Mutational analysis of an antibody Fv against the KH domain of ribosomal protein uS3c

A surface of glycines, exposed backbone and aliphatic side chains, bordered by charges, poses a mixed problem: a binder must bury nonpolar groups without stranding polar ones. Such a site lay on the target, the KH type-2 domain of small ribosomal subunit protein uS3c from Rhodomonas salina. All structures and binding effects were computed rather than measured.

Target sequence: IRNYVKVNLSSAGISKVEIHRKSDQVELEIHTSRPGIIVGRSGSGIDTIKEDLRKIINKNNQIRINVTELK

Starting Fv: VH: EVQLVQSGAEVKEPGSSVKVSCKASGGDFSKLGLSWVRQAPGQGLEWMGVIVLEVNYKNYAQKFQGRVTITADESTTTVYMELSSLRSDDTALYYCARLLSPPSSSGNVLNWFAPWGQGTLVTVSS VL: AIRMTQSPSSLSASVGDRVTITCRASQSIDDRLNWYQQKPGKAPKVLIYGASTLQSGVPSRFSGSGSGTDFTLTISRLQPEDFATYYCQQDSGMRFSFGGGTKVEIK

Folding the sequences together gives this model.
């Protein structure tokens, strides 16, 4: 998971990826110096990332992505 | 096809707060990106802040940091902007506007605003 | 924050004139510059995005050019309905700012 995010969003300046697993949900907290690169992808771009992560993890899990800007 | 309808005009006292609503319809609210932009009488456009619901992201212009709060209610598909410690120079027309981007696969991301709400006039009495 | 300096602040022109409006960014923004038209009592309407791409439904007399720090909006044959205020807007990482605006008055 962390490797996928760092490789595919490398231009965003990612410092940390936090992963919180629950029974039916995986929640990612992506810490970045350039949140606009991730956030500006909007609908289709984020859906592609979620789909790729489901292939890596488990198709039964829902993926939630949160973006936090580094101070 | 997203439509944005804002709450009605307000007259406020200095030092108070105002909370303007923006109801979104005609799209997937969970994927909405929305900015607040104001325009004082006879003046230009001033960006205040943005919320992007899909990734739980907010950012505020430095001028308004500490005074502005943008929130959302999924059950009513409504975004709110609250501005506190009001002053007379906060008298303005307040717009909500949806973020759009081109259907590009490039690494460079660009957003513009369309559509816009009808605007909400907030008058802060002197 | 990236400052956008827009000039002129106002101009008067006749129908049929060629009108040029400029925006200068305080640092390079590549082509991440959009142009809006605002008529009195109305919300702004996007004309051009990405410095030079014309939004669907916008007349071809509008054009945009530039990259880096210097950008131009051109109206090749001013029409009576082009009486409005024009704004540039930049997007650097979801931190937006607008130019001060250019009011176009028709004689």
């Amino acid at each position: 998971i962390r490797n996928y995010v760092k490789v595919n969003l490398s231009s965003a300046g990612i410092s940390k990826v936090e992963i919180h697993r629950k029974s039916d949900q995986v929640e990612l907290e992506i810490h970045t110096s350039r949140p606009g690169i991730i956030v500006g992808r909007s609908g289709s771009g984020i859906d592609t990332i979620k789909e790729d992560l489901r292939k890596i993890i488990n198709k039964n899990n829902q993926i939630r992505i949160n973006v936090t800007e580094l101070k | 096809e997203v439509q944005l309808v804002q709450s009605g005009a307000e007259v406020k006292e200095p030092g108070s707060s105002v909370k303007v609503s923006c109801k979104a319809s005609g799209g997937d609210f969970s994927k909405l990106g929305l900015s607040w932009v104001r325009q004082a009488p006879g003046q230009g456009l001033e960006w205040m802040g943005v919320i992007v619901l899909e990734v739980n992201y907010k950012n505020y212009a430095q001028k308004f940091q500490g005074r502005v709060t943008i929130t959302a209610d999924e059950s009513t598909t409504t975004v709110y902007m609250e501005l506190s410690s009001l002053r007379s120079d906060d008298t303005a027309l307040y717009y909500c506007a949806r973020l759009l981007s081109p259907p590009s696969s490039s690494g460079n991301v660009l957003n513009w605003f369309a559509p816009w709400g009808q605007g909400t006039l907030v008058t802060v009495s002197s | 924050a990236i400052r956008m300096t827009q000039s002129p602040s106002s101009l008067s022109a006749s129908v049929g004139d060629r009108v040029t409006i400029t925006c200068r960014a305080s640092q390079s923004i590549d082509d991440r510059l959009n142009w809006y038209q605002q008529k009195p009592g109305k919300a702004p309407k996007v004309l051009i995005y990405g410095a030079s791409t014309l939004q669907s439904g916008v007349p071809s007399r509008f054009s945009g050019s530039g990259s880096g720090t210097d950008f131009t909006l051109t109206i090749s044959r001013l029409q009576p309905e082009d009486f409005a205020t024009y704004y540039c807007q930049q997007d650097s990482g979801m931190r937006f700012s607008f130019g001060g605006g250019t009011k176009v008055e028709i004689k």

Numbering was sequential along each chain, with antibody residues marked heavy or light. Initially, heavy V52, V55 and Y57 of CDR-H2 and light M94 surrounded target V39. Heavy V55 shared a backbone hydrogen bond with target V67, and heavy K31 formed a salt bridge with target D47. Each variant was made from, and compared with, the best design so far, termed the reference.

Heavy V52I, N56T and Y57K together were predicted to weaken binding greatly. Heavy Y57 had covered target P35 and V39, a nonpolar patch that lysine probably suited poorly. No reliable bound structure emerged, so the cause remained uncertain.

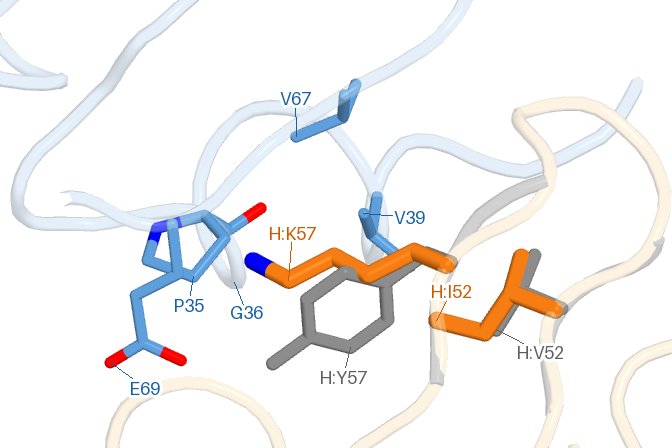
Heavy Y57K and V52I overlaid on the reference pose near target P35 and V39, with old side chains gray, new ones orange and target residues blue. Each close-up shows one of several predicted models, with close polar atoms joined by dashes; the description keeps to bonds found in a majority of the models.

The variant with heavy P102D and N111F and light S92K was superior in predicted binding and became the reference. In CDR-H3, heavy N111 had only grazed target G40, whereas phenylalanine lay against target G36, V39 and G40. A flat ring plausibly suited this glycine-rich helix, although its effect was not isolated from the other mutations, which made no lasting contact.

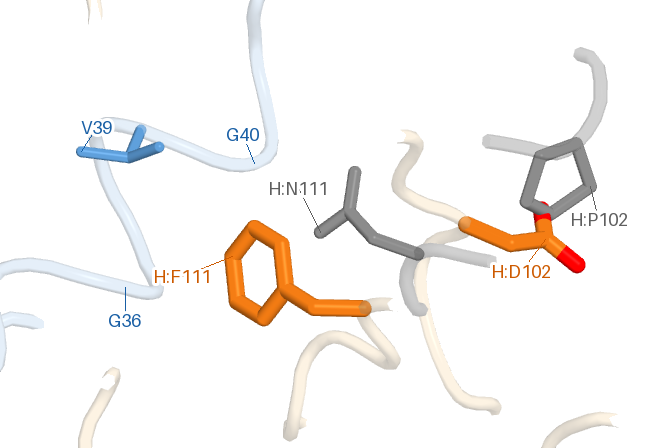
Heavy N111F and P102D with target G36, V39 and G40.

Heavy V55Y, N56T and N108T marked a predicted regression. The tyrosine reached target I38, V39, I49 and I65, heavy T56 hydrogen-bonded to target N66, and heavy T108 stayed unengaged. However, the salt bridge to target D47 and the bond from heavy E54 to target G43 disappeared, suggesting that the added bulk displaced its neighbors.

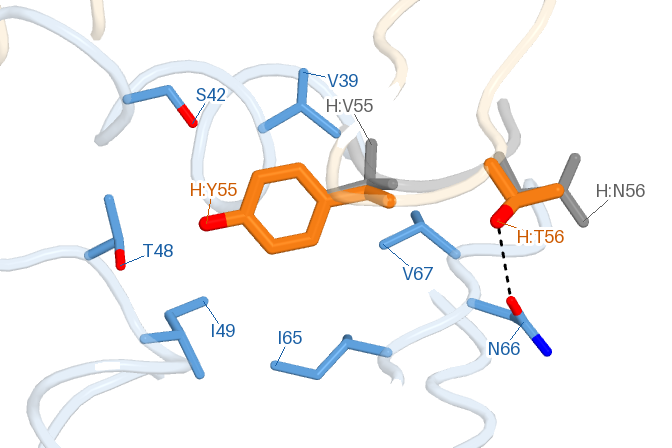
Heavy V55Y and N56T with target V39, I49, I65, N66 and V67.

Modelling suggested that heavy K31I, V55W and N56H severely hindered recognition. Isoleucine could not keep the salt bridge to target D47, and tryptophan may have crowded target V67, but no dependable complex was available to check this.

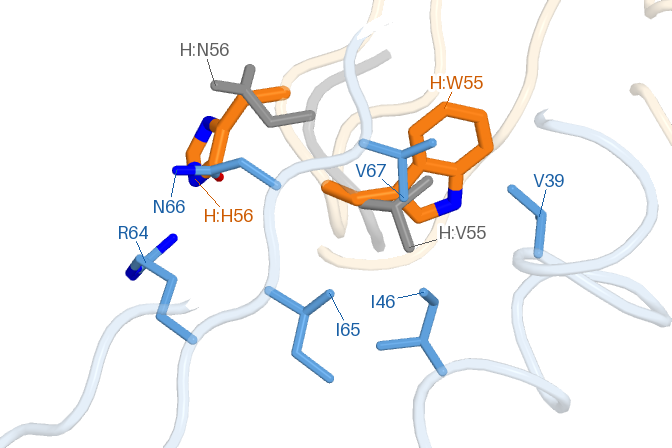
Heavy V55W and N56H with target V39, I46, N66 and V67.

Heavy Y57R, G107K and F111P sharply weakened predicted binding, leaving the Fv without a well-defined placement. Heavy G107 had merely brushed target I37, so the likelier cause was the removal of two rings that had covered target V39.

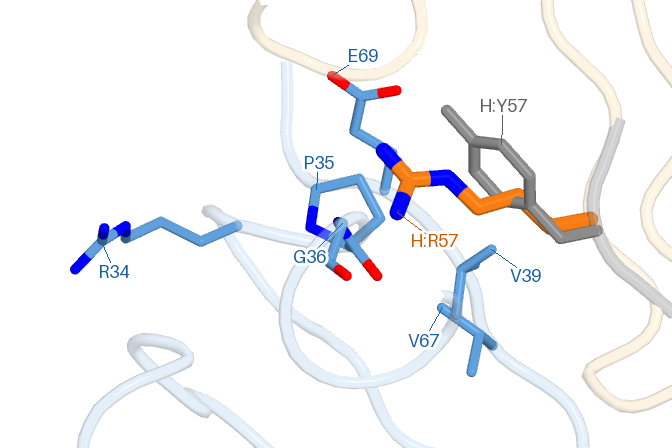
Heavy Y57R overlaid on the reference pose near target P35, V39, V67 and E69.

Set against the reference, the heavy G107D, N108G and F111H variant was inferior in computed binding. The first two positions remained peripheral, while histidine only skimmed target G36, V39 and G40. The more polar ring appeared to cover this patch less well than phenylalanine.

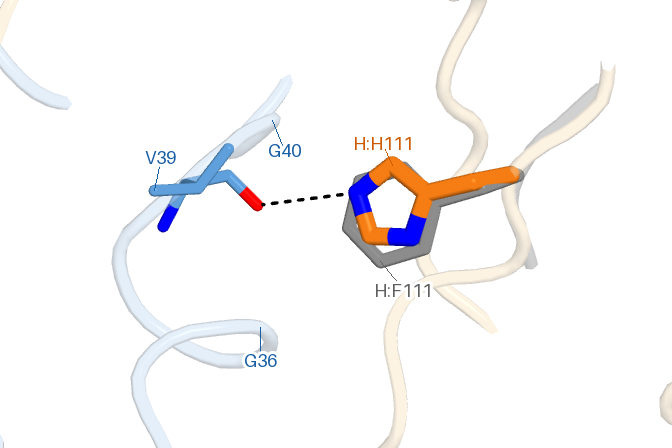
Heavy F111H with target G36, V39 and G40.

Heavy N108K, V109R and F111L represented a step back in modelled binding. The arginine hydrogen-bonded to the backbone of target I37 but brought its positive charge near target R41. Leucine kept only a faint contact with target G40, and the lysine found no partner. Repulsion and lost coverage may both have contributed.

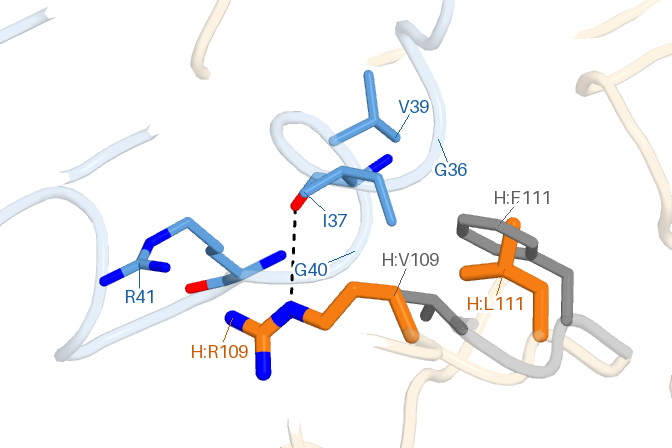
Heavy V109R and F111L with target I37, G40 and R41.

The calculations indicated that heavy V52I, V109K and F111P hindered recognition. Isoleucine preserved the contact with target V39, but lysine gave up the valine's fit against target I37 and G40, and proline left the interface. The deficit therefore probably arose in CDR-H3.

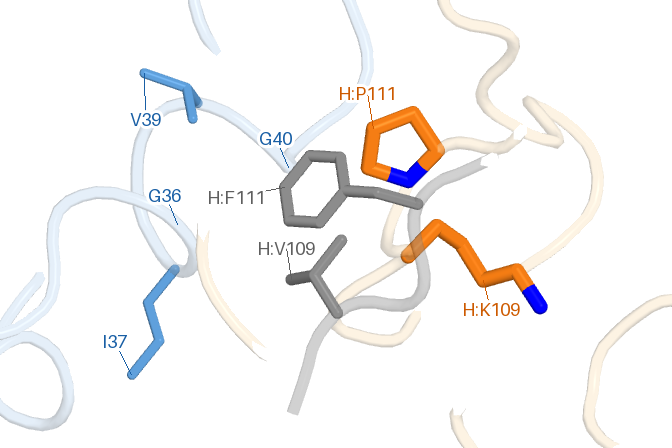
Heavy V109K and F111P with target G36, I37, V39 and G40.

Heavy E54R, Y57L and S101K were predicted to weaken binding. The lysine gained hydrogen bonds to the backbone of target V39 and R41. However, the arginine lost the glutamate's contacts with target S42 and G43, leucine fell short of target V39 and E69, and heavy K31 lost its salt bridge. Removing a negative charge near target D47 was evidently insufficient in this combination.

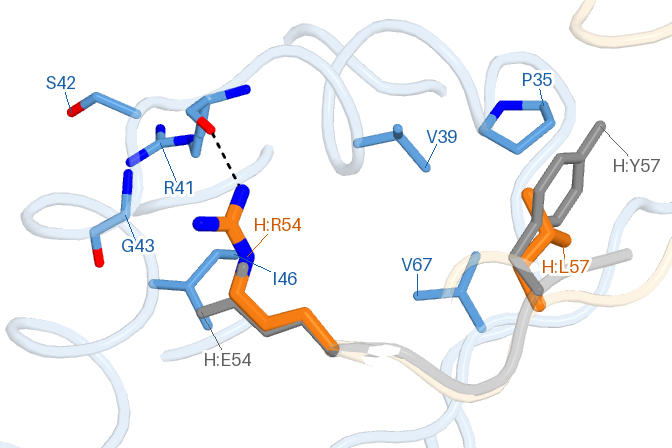
Heavy E54R and Y57L with target P35, V39, I46 and V67.

The heavy E54Y variant was superior in predicted binding and became the reference. Glutamate had touched target S42 and I46 and bonded to the backbone of target G43, but sat near the like charge of target D47. Tyrosine rested against target V39, S42, G43 and I46 and hydrogen-bonded to the backbone of target V39. This isolated gain probably reflected broader burial and relief of repulsion, with a backbone partner still satisfied. Nearby, heavy N56 gained hydrogen bonds to target I65 and N66.

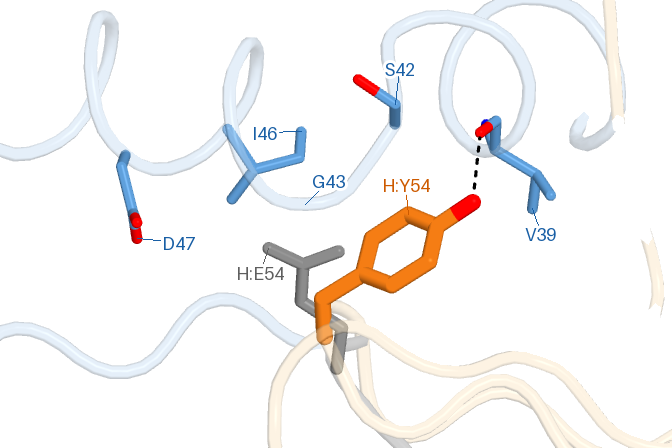
Heavy E54Y with target V39, S42, G43, I46 and D47.

Heavy Y57F and D102P with light R32G gave a predicted improvement and were carried forward. Phenylalanine retained target P35 and V67, while heavy N59 took over the hydrogen bond to target E69. The restored proline hardly met the target but may have shaped CDR-H3, since heavy P103 now touched target S42 and heavy S104 formed a backbone hydrogen bond with target G40. Light position 32 had no persistent contact before or after, leaving its role unexplained.

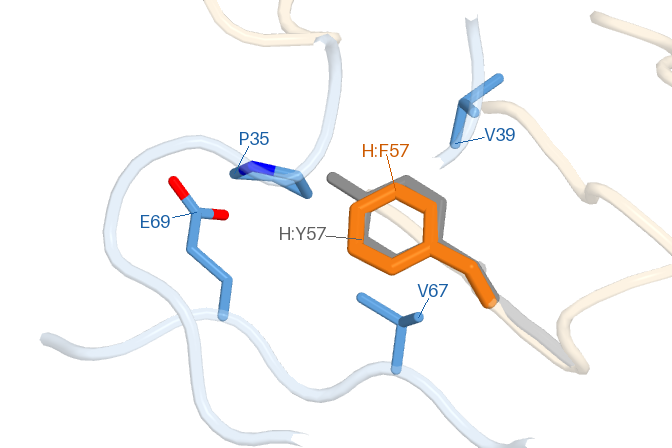
Heavy Y57F with target P35, V39, V67 and E69.

Modelling suggested that heavy V55F, P102D and S104E strongly hindered recognition. Phenylalanine reached more nonpolar residues, including target I38, I49 and I65. Yet the hydrogen bonds from heavy Y54 to target V39 and from heavy position 104 to target G40 were lost, as was the salt bridge to target D47. Extra burial apparently did not repay these losses.

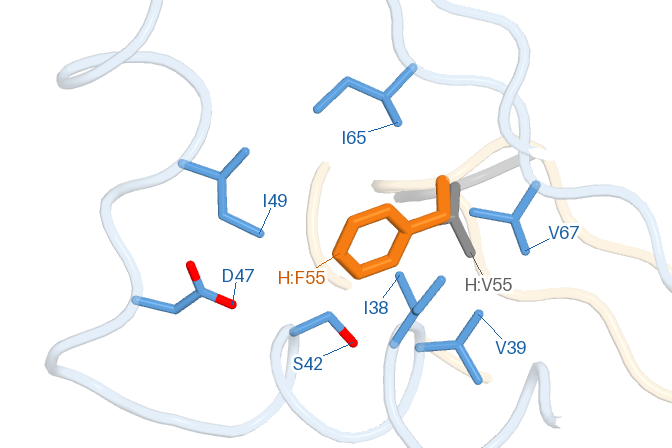
Heavy V55F with target I38, V39, I49, I65 and V67.

Light M94V had no clear effect on predicted binding and was not retained. Methionine had spanned target P35, G36 and V39, whereas valine touched only target V39, suggesting that the longer reach mattered little.

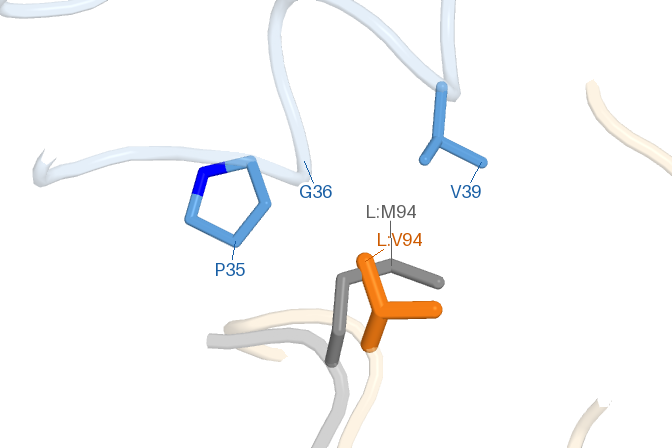
Light M94V with target P35, G36 and V39.

The heavy F57D variant was far inferior to the reference in computed binding and yielded no trustworthy bound structure. The ring had covered target P35 and V67. A short carboxylate would be costly to bury there and might also be repelled by target E69.

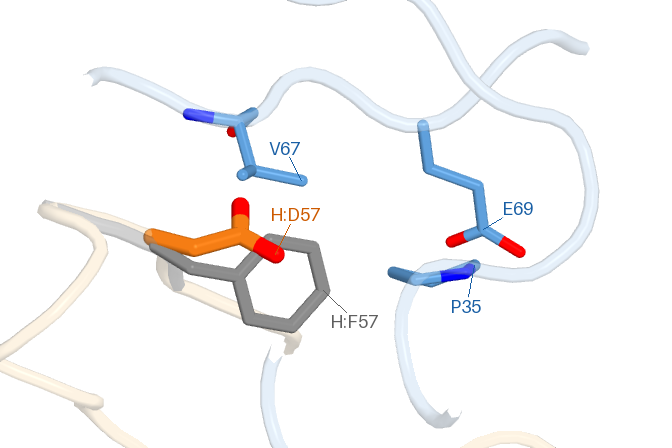
Heavy F57D overlaid on the reference pose near target P35, V67 and E69.

Heavy V55M, P102Q and S106Y marked a large predicted regression. Methionine added contacts with target I38, V39 and I65, but heavy Y54 no longer lay against target V39, S42 and G43, as though the neighbors competed for space. Both mutated CDR-H3 positions lost their marginal contacts.

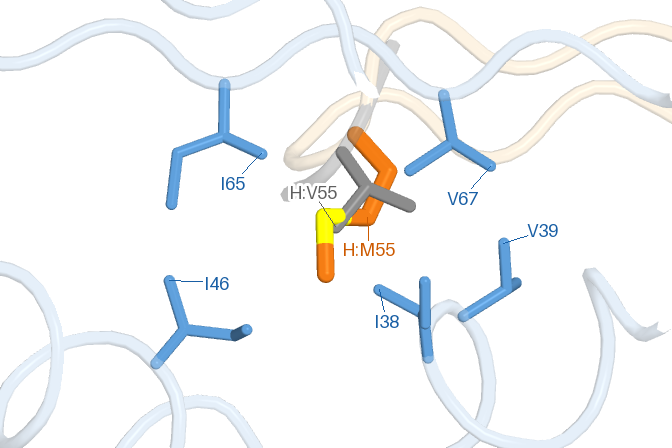
Heavy V55M with target I38, V39, I46, I65 and V67.

The calculations indicated that heavy F57M, S101N and S106T hindered recognition. Methionine kept target P35 and V67 and added target V39, while the threonine lay clear of the interface. The asparagine bonded to the backbone of target G40, but heavy P103, S104 and S105 lost their hold on target G40 through S42, possibly a poor exchange.

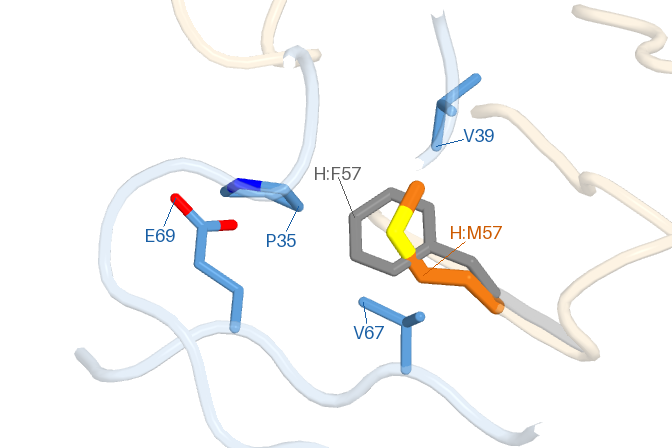
Heavy F57M with target P35, V39, V67 and E69.

The best design overall carried heavy E54Y, Y57F and N111F with light R32G and S92K, and was predicted to bind far better than the starting Fv.

Final Fv: VH: EVQLVQSGAEVKEPGSSVKVSCKASGGDFSKLGLSWVRQAPGQGLEWMGVIVLYVNFKNYAQKFQGRVTITADESTTTVYMELSSLRSDDTALYYCARLLSPPSSSGNVLFWFAPWGQGTLVTVSS VL: AIRMTQSPSSLSASVGDRVTITCRASQSIDDGLNWYQQKPGKAPKVLIYGASTLQSGVPSRFSGSGSGTDFTLTISRLQPEDFATYYCQQDKGMRFSFGGGTKVEIK

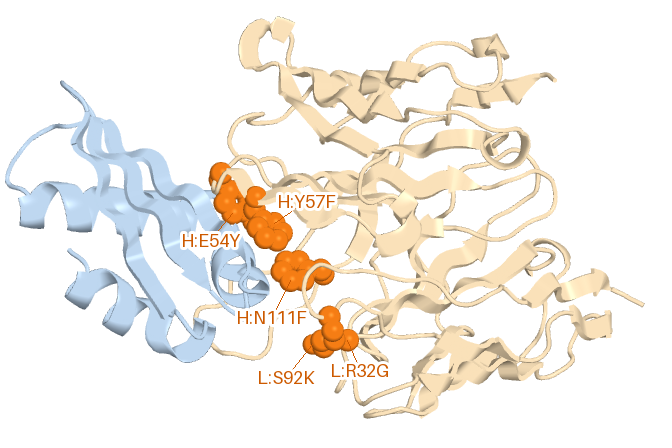
The final complex, with the target pale blue, the binder pale orange and side chains that differ from the start as orange spheres.

The predictions favored three aromatic side chains on the heavy chain: tyrosine at 54 to cover target V39, S42, G43 and I46 and bond to the backbone, phenylalanine at 57 over target P35 and V67, and phenylalanine at 111 over target G36, V39 and G40. Only the first two positions were tested by single mutations. Small valines were favored at heavy 55 and 109, together with the salt bridge from heavy K31 to target D47 and hydrogen bonds from heavy V55, N56, N59 and S104. Light position 94 accepted either methionine or valine.

The predictions disfavored charge at heavy 57 and, in combined mutations, bulkier residues at heavy 55, positive charge at heavy 109 and replacement of heavy F111. Variants that added contacts while disrupting those of heavy K31, Y54 or S104 were consistently predicted to bind less well.